Biochemist: The target is a DUF1292 domain-containing protein.

Target sequence: MIRYGDEAWAELKFTKFAYKIEKRDNQWVDVYLTVETAEATPLPLDIIDFKIMVICTHEGHPIQLVTLDEDCDCEYQLTEWEKDQINAFIRSAEINEAIKTKASLVE

Starting minibinder: SRELRRLASKLRQLIRAFFLKFKADNGPEAKKIFEGMVEPNHAIAFDVMNNPDVAVLDAFIEKNRSVYEAFPEADRIEMRRRIIEIIEEVRAQ

Structure prediction before any mutation:
């Protein structure tokens, strides 16, 4: 991840995702991810409770990936490779069907 | 401090909401513009936290003029007003 204003950064390799899907409204579905990273690519030490919120359309298309620490937008940004790993998970058949199913519920 | 982190998060969320609405309203063309941009909400949040001045907001608007001008005037005025409130809260810290 990259922190704006820093000269150096390191990329995370994600080894596991756990997820919770929440319908936000008639346009958006939020997927909250908790992650495990490879031993060689630990999370930054100043992060307390890391999550990724993936904002998706009701058709299951990821539109934006948001890094959270303690449920607030944190100052770390994802690299393109980190985004590619998350987007591949979101687009997997099981997860994508779960998003579409949640989006079809009334609430 | 905890309050400054909260205000920075609030600013990032506000800018994200603006860009999400732009993406929703403009489809594939908006996607190309957004993909070619540095994470703009992180940039403005960093700049405001280091220099809480309306001049920082005006420079951000100029850099993102094509996105900004795609919105109705009332929405542009409201967004600017809400960001100025955040700037004033940062100054008060």
């Amino acid at each position: 991840m990259i922190r704006y204003g820093d000269e150096a950064w390191a990329e995370l390799k994600f080894t596991k995702f756990a997820y919770k899907i929440e319908k936000r409204d008639n346009q958006w579905v939020d997927v909250y991810l908790t992650v495990e990273t490879a031993e060689a690519t630990p999370l930054p030490l100043d992060i307390i409770d890391f999550k990724i919120m993936v904002i998706c359309t009701h058709e299951g298309h990821p539109i934006q990936l948001v890094t959270l620490d303690e449920d607030c937008d944190c100052e770390y940004q994802l690299t393109e490779w980190e985004k590619d790993q998350i987007n591949a998970f979101i687009r997997s058949a099981e997860i994508n069907e779960a998003i579409k199913t949640k989006a079809s519920l009334v609430e | 401090s905890r309050e400054l982190r909260r205000l920075a998060s609030k600013l990032r969320q506000l800018i994200r909401a603006f860009f999400l609405k732009f993406k929703a309203d403009n489809g594939p063309e908006a996607k190309k513009i957004f993909e070619g941009m540095v994470e703009p909400n992180h940039a403005i949040a960093f700049d405001v936290m280091n220099n809480p001045d309306v001049a920082v907001l005006d420079a951000f608007i100029e850099k993102n003029r094509s996105v900004y001008e795609a919105f109705p005037e009332a929405d542009r005025i409201e967004m600017r007003r809400r960001i100025i409130e955040i700037i004033e809260e940062v100054r008060a810290q």

All structures and binding outcomes here are computed from modelled interfaces rather than measured.

Does the binder substitution L20E improve binding?

Structural biologist: No, it is a predicted regression. L20, on the binder's first helix, rests against target I55 and I63, whereas the variant has no reliable bound model. A charge is probably unwelcome beside those hydrophobic side chains.

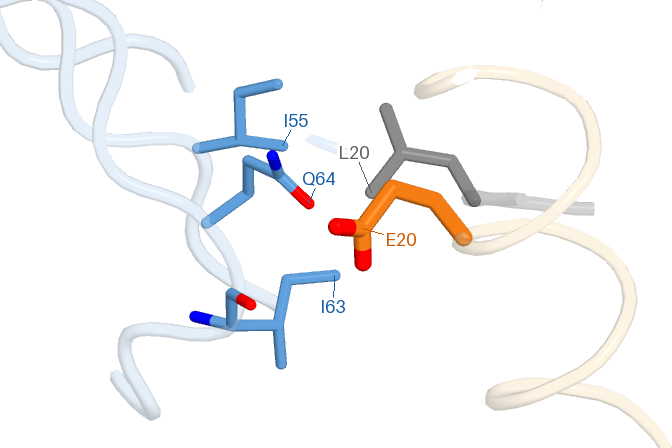
L20E near target I55, I63 and Q64, with the old side chain gray, the new one orange and target residues blue. Here and below, any dashes link polar atoms that lie close in one sampled model; only those that persist from model to model count as bonds in the text.

Biochemist: Does R16Y damage binding?

Structural biologist: It does; predicted binding suffers. R16 lies against target Q64 and V66 and forms a salt bridge with D73. The variant cannot be placed with confidence, but tyrosine's lack of positive charge is a plausible cause.

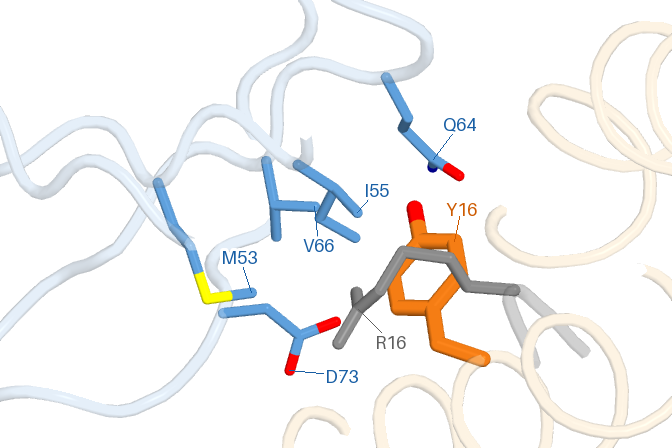
R16Y beside target Q64, V66 and D73.

Biochemist: Is R12Y a gain-of-affinity substitution?

Structural biologist: No, predicted affinity is about unchanged. R12 touches target D73 and E75 and hydrogen-bonds to the D73 backbone; tyrosine only touches D73. The binder shifts, and its S9 gains a hydrogen bond to D73 while its K23 loses one to target I63, so gains and losses may cancel. The starting design remains the parent.

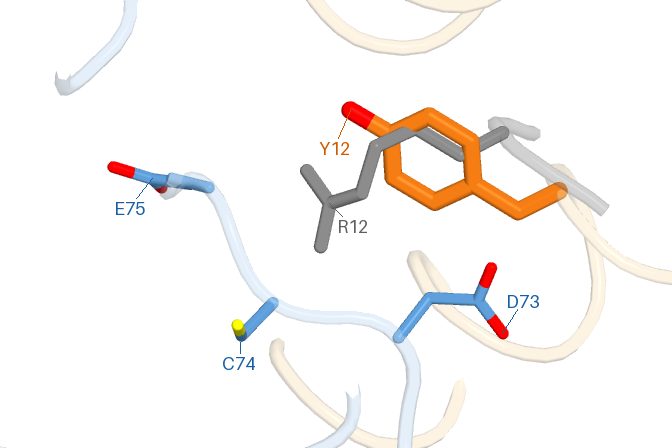
R12Y with target D73, C74 and E75.

Biochemist: Summarise the binding consequence of R16K.

Structural biologist: Greatly reduced binding is predicted, with no dependable bound arrangement. Lysine keeps the charge, so charge alone seems insufficient. Arginine's reach and broad guanidinium group may be needed to engage target D73 while lying against Q64 and V66.

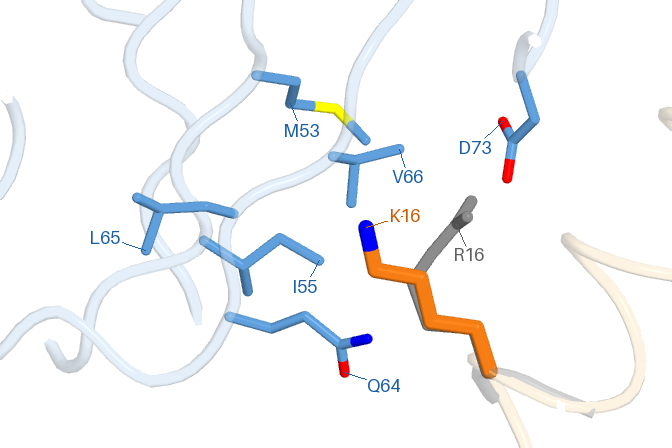
R16K laid onto the parent's pose, near target Q64, V66 and D73.

Biochemist: Does Q13I make the association less stable?

Structural biologist: Yes, the modelled association becomes less stable. Q13 touches target D73, and the variant's placement is uncertain. A branched, wholly nonpolar side chain may suit that acidic neighbour poorly.

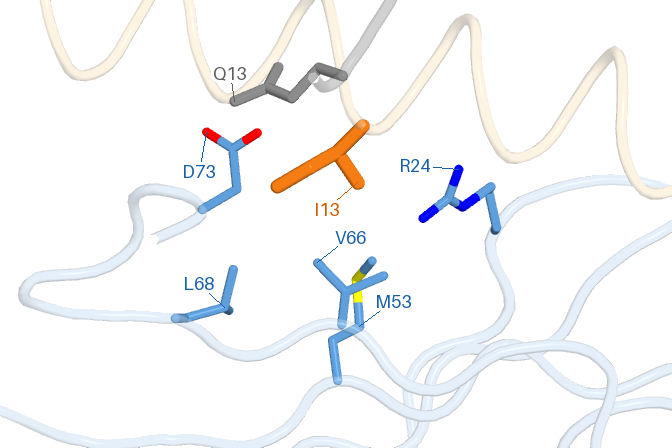
Q13I among target R24, V66 and D73.

Biochemist: Does Q13Y represent an improvement?

Structural biologist: No; predicted binding is neither better nor worse. Tyrosine only grazes target D73. Binder R12 gains contact with target C74, while binder R16 approaches the like-charged target R24. Glutamine itself appears dispensable, though the contacts do not explain why tyrosine fares better than isoleucine.

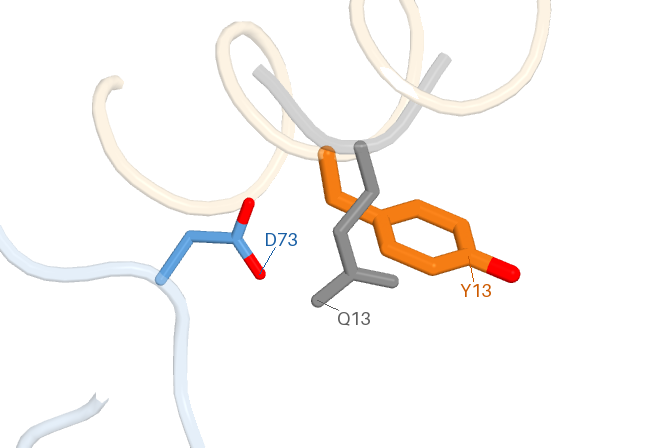
Q13Y beside target D73.

Biochemist: Assess whether S9N damages binding.

Structural biologist: It does; computed binding suffers badly. S9, on the first helix, hydrogen-bonds to the backbone of target D73. The variant yields no trustworthy pose. Asparagine is also polar, but may be too large for such a close approach.

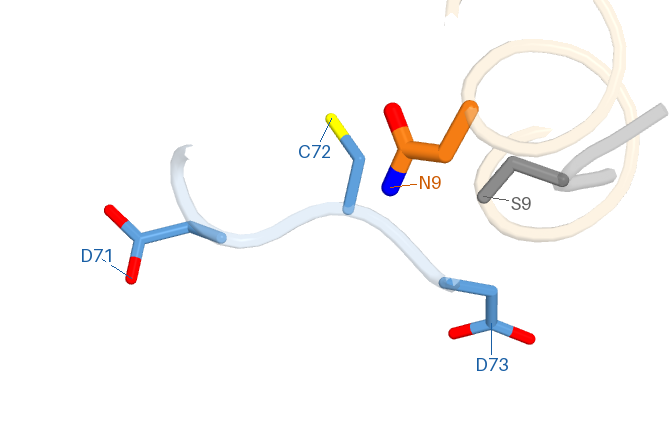
S9N with target D71, C72 and D73.

Biochemist: Does F46L gain affinity?

Structural biologist: No, expected affinity is about the same. F46, on the second helix, touches target Y4 and G5, and leucine keeps only Y4. The binder shifts, its R5 gaining a salt bridge to target D69 while its R12 and K23 lose hydrogen bonds to the target backbone. These changes may offset one another.

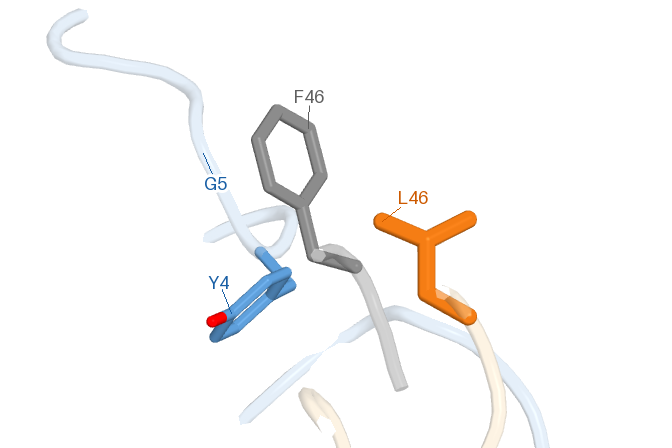
F46L beside target Y4 and G5.

Biochemist: What is the consequence of K23I?

Structural biologist: Greatly enhanced predicted binding, and this variant becomes the parent. K23, on the first helix, touches target I63 and hydrogen-bonds to its backbone. Isoleucine instead meets target W28, whose broad aromatic ring probably suits a hydrophobic partner.

Other changes may contribute. Binder R5 gains a salt bridge to target E70, and binder S9 adds contact with C72 and a hydrogen bond to D73. Losses include the salt bridge from binder E39 to target K83.

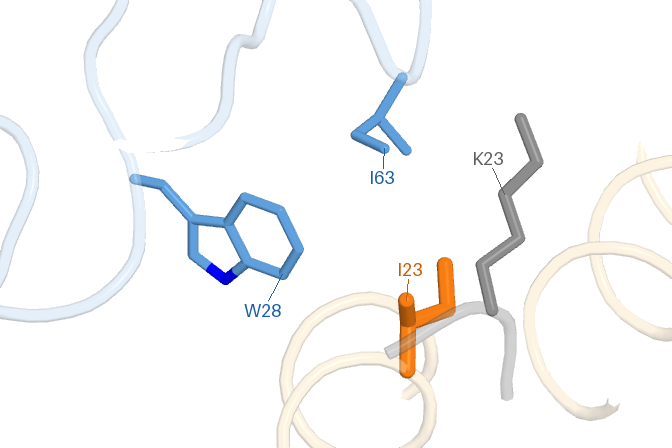
K23I with target W28 and I63.

Biochemist: Does adding K31A destabilise the association?

Structural biologist: No, it is predicted to become more stable, so K31A joins K23I in the parent. K31, on the second helix, leans on target I63, which alanine hardly reaches. Removing a charge beside a hydrophobic residue may help, as may alanine's preference for helices, but no new contact accounts for the gain.

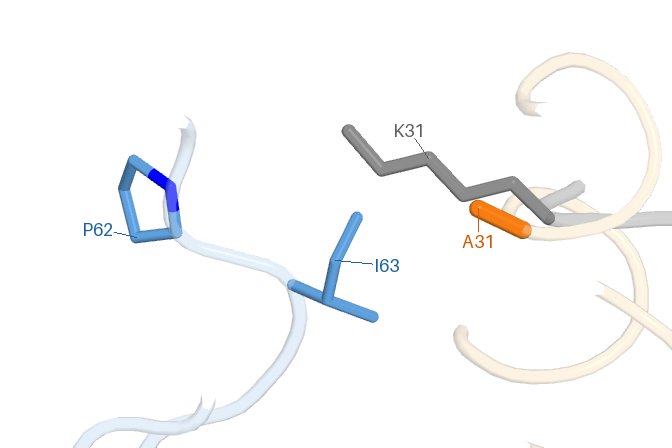
K31A near target P62 and I63.

Biochemist: Is S9Y an improvement on this parent?

Structural biologist: No, it is a large predicted regression. S9 now hydrogen-bonds to both the backbone and side chain of target D73. Tyrosine still touches target C72 and D73 but makes neither bond, and binder R12 loses its bond to the target C74 backbone. Contact alone apparently cannot replace serine's hydrogen bonds.

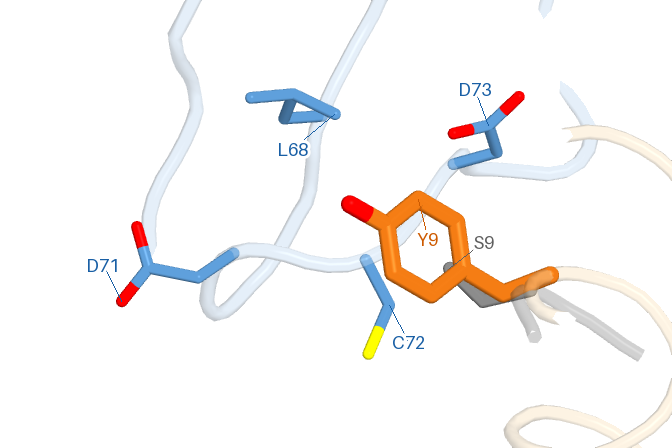
S9Y among target L68, D71, C72 and D73.

Biochemist: Does S9M harm binding?

Structural biologist: It does; modelled binding suffers severely. Methionine lies along target D73, C74 and E75 without serine's hydrogen bonds. The binder shifts, losing the salt bridges from its R5 to target E70 and its R12 to D73. The longer side chain probably displaces the helix along this loop.

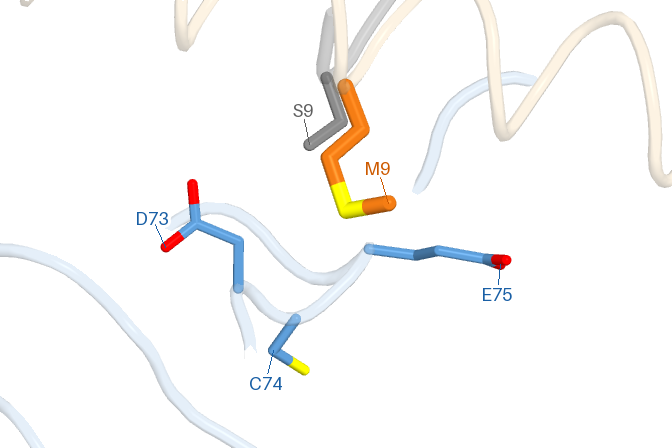
S9M near target D73, C74 and E75, with the parent laid onto the variant's pose.

Biochemist: Is R6T a gain-of-affinity substitution?

Structural biologist: No, it sharply reduces predicted affinity. R6, on the first helix, only brushes target C72, and threonine makes no lasting contact, so direct contacts explain little. Elsewhere, binder S9 loses target C72, binder R12 its salt bridge to D73, and binder H42 its contact with target Y4. Threonine may weaken the helix, or the lost charge may matter near an acidic loop.

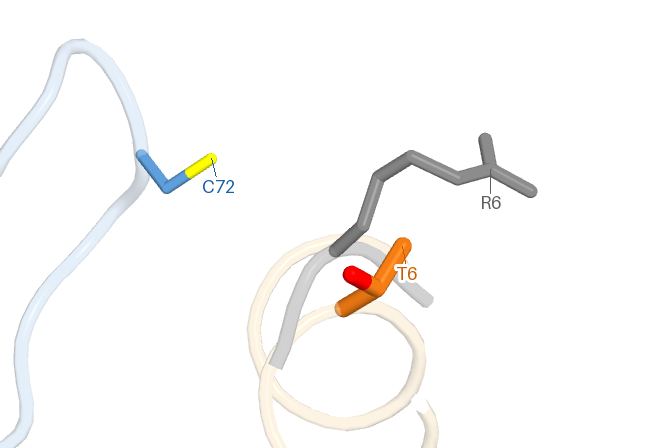
R6T near target C72.

Biochemist: Summarise the effect of A24L.

Structural biologist: Reduced binding is predicted. Binder A24, on the first helix, touches target Q27, and leucine reaches both Q27 and W28. The extra contact brings no benefit, perhaps because space is tight.

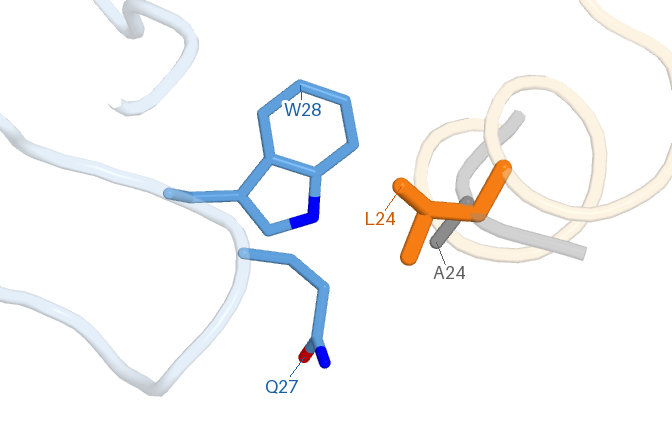
A24L beside target Q27 and W28.

Biochemist: Does A24H make the complex less stable?

Structural biologist: Yes, computed stability falls. Histidine keeps the contact with target Q27 and adds a hydrogen bond to it. Since two chemically different, larger residues both lose ground, small size seems to matter here.

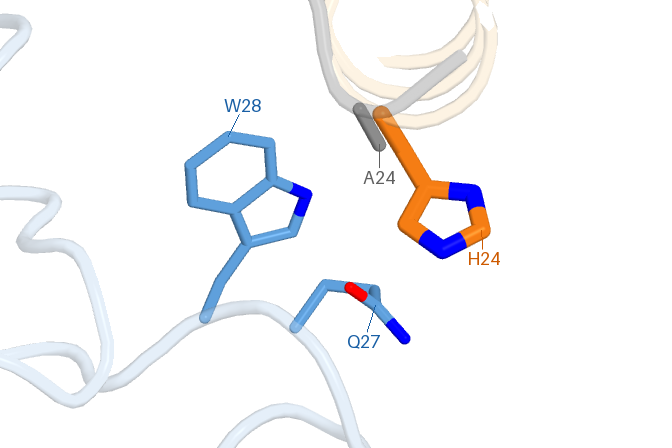
A24H beside target Q27 and W28.

Biochemist: Does S9K improve binding?

Structural biologist: No, the prediction is a large regression, with no convincing bound model. Lysine might seem suited to an acidic loop, but like asparagine, tyrosine and methionine, it probably cannot reproduce serine's compact hydrogen bonding to target D73.

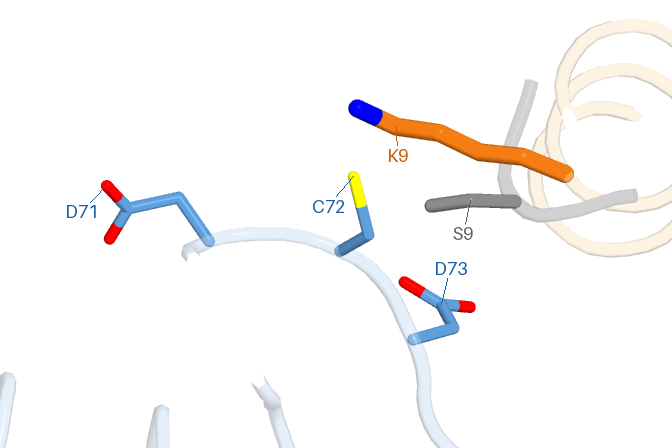
S9K with target D71, C72 and D73.

Biochemist: Assess whether R12L damages binding.

Structural biologist: It doesn't; predicted binding improves, and the substitution is kept. Leucine still touches target D73, while giving up arginine's salt bridge to it and hydrogen bond to the C74 backbone. Binder R5 switches its salt bridge from target E70 to E75. Binder V38 and E39 gain contacts with target Q64 and Q77 respectively, though binder H42 loses Y4. With tyrosine also tolerated earlier, position 12 seems not to need a charge, and leucine may let the helices settle more favorably.

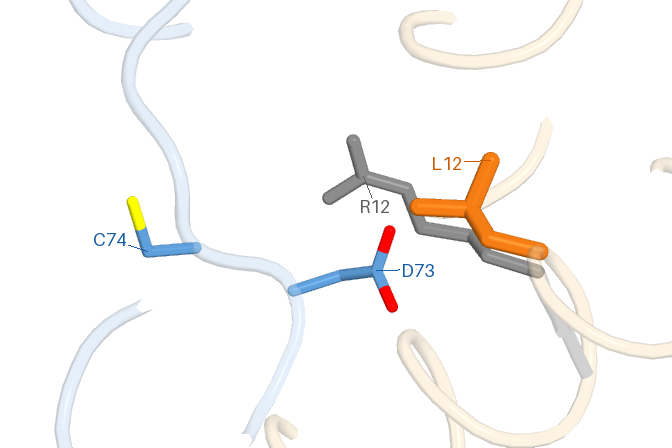
R12L beside target D73 and C74.

Biochemist: Which design ranks highest overall?

Structural biologist: The one combining K23I, K31A and R12L. Its predicted binding is far better than the starting design's, and its interface is modelled with confidence.

Final sequence: SRELRRLASKLLQLIRAFFLKFIADNGPEAAKIFEGMVEPNHAIAFDVMNNPDVAVLDAFIEKNRSVYEAFPEADRIEMRRRIIEIIEEVRAQ

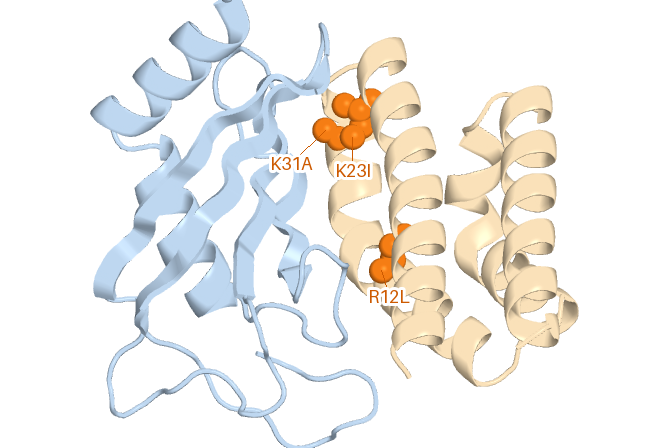
The final complex, with the target pale blue, the binder pale orange and the side chains from R12L, K23I and K31A as orange spheres.

Biochemist: What does this target want from a binder?

Structural biologist: The predictions favor a first helix that pairs polar groups with the target's acidic loop and hydrophobic ones with its strands. Binder S9 hydrogen-bonds to target D73, and binder R16 forms a salt bridge with the same residue. Binder R2 and R5 pair with nearby carboxylates, and R6 is preferred to threonine despite little direct contact. Further along, hydrophobic L20 and I23 cover target W28, with L20 also reaching I55. Leucine is favored at binder position 12, and alanine at 24 and 31.

On the second helix, binder F34 and V38 meet target Q64, binder E39 pairs with target K83, and binder H42 hydrogen-bonds to target C74 and Q77. Binder F46, D47 and N50 gather around target Y4. Of these binder positions only 46 is varied, and it tolerates leucine.

The predictions disfavor larger residues at binder positions 9 and 24, a negative charge at 20, isoleucine at 13, and replacing R16, even with lysine.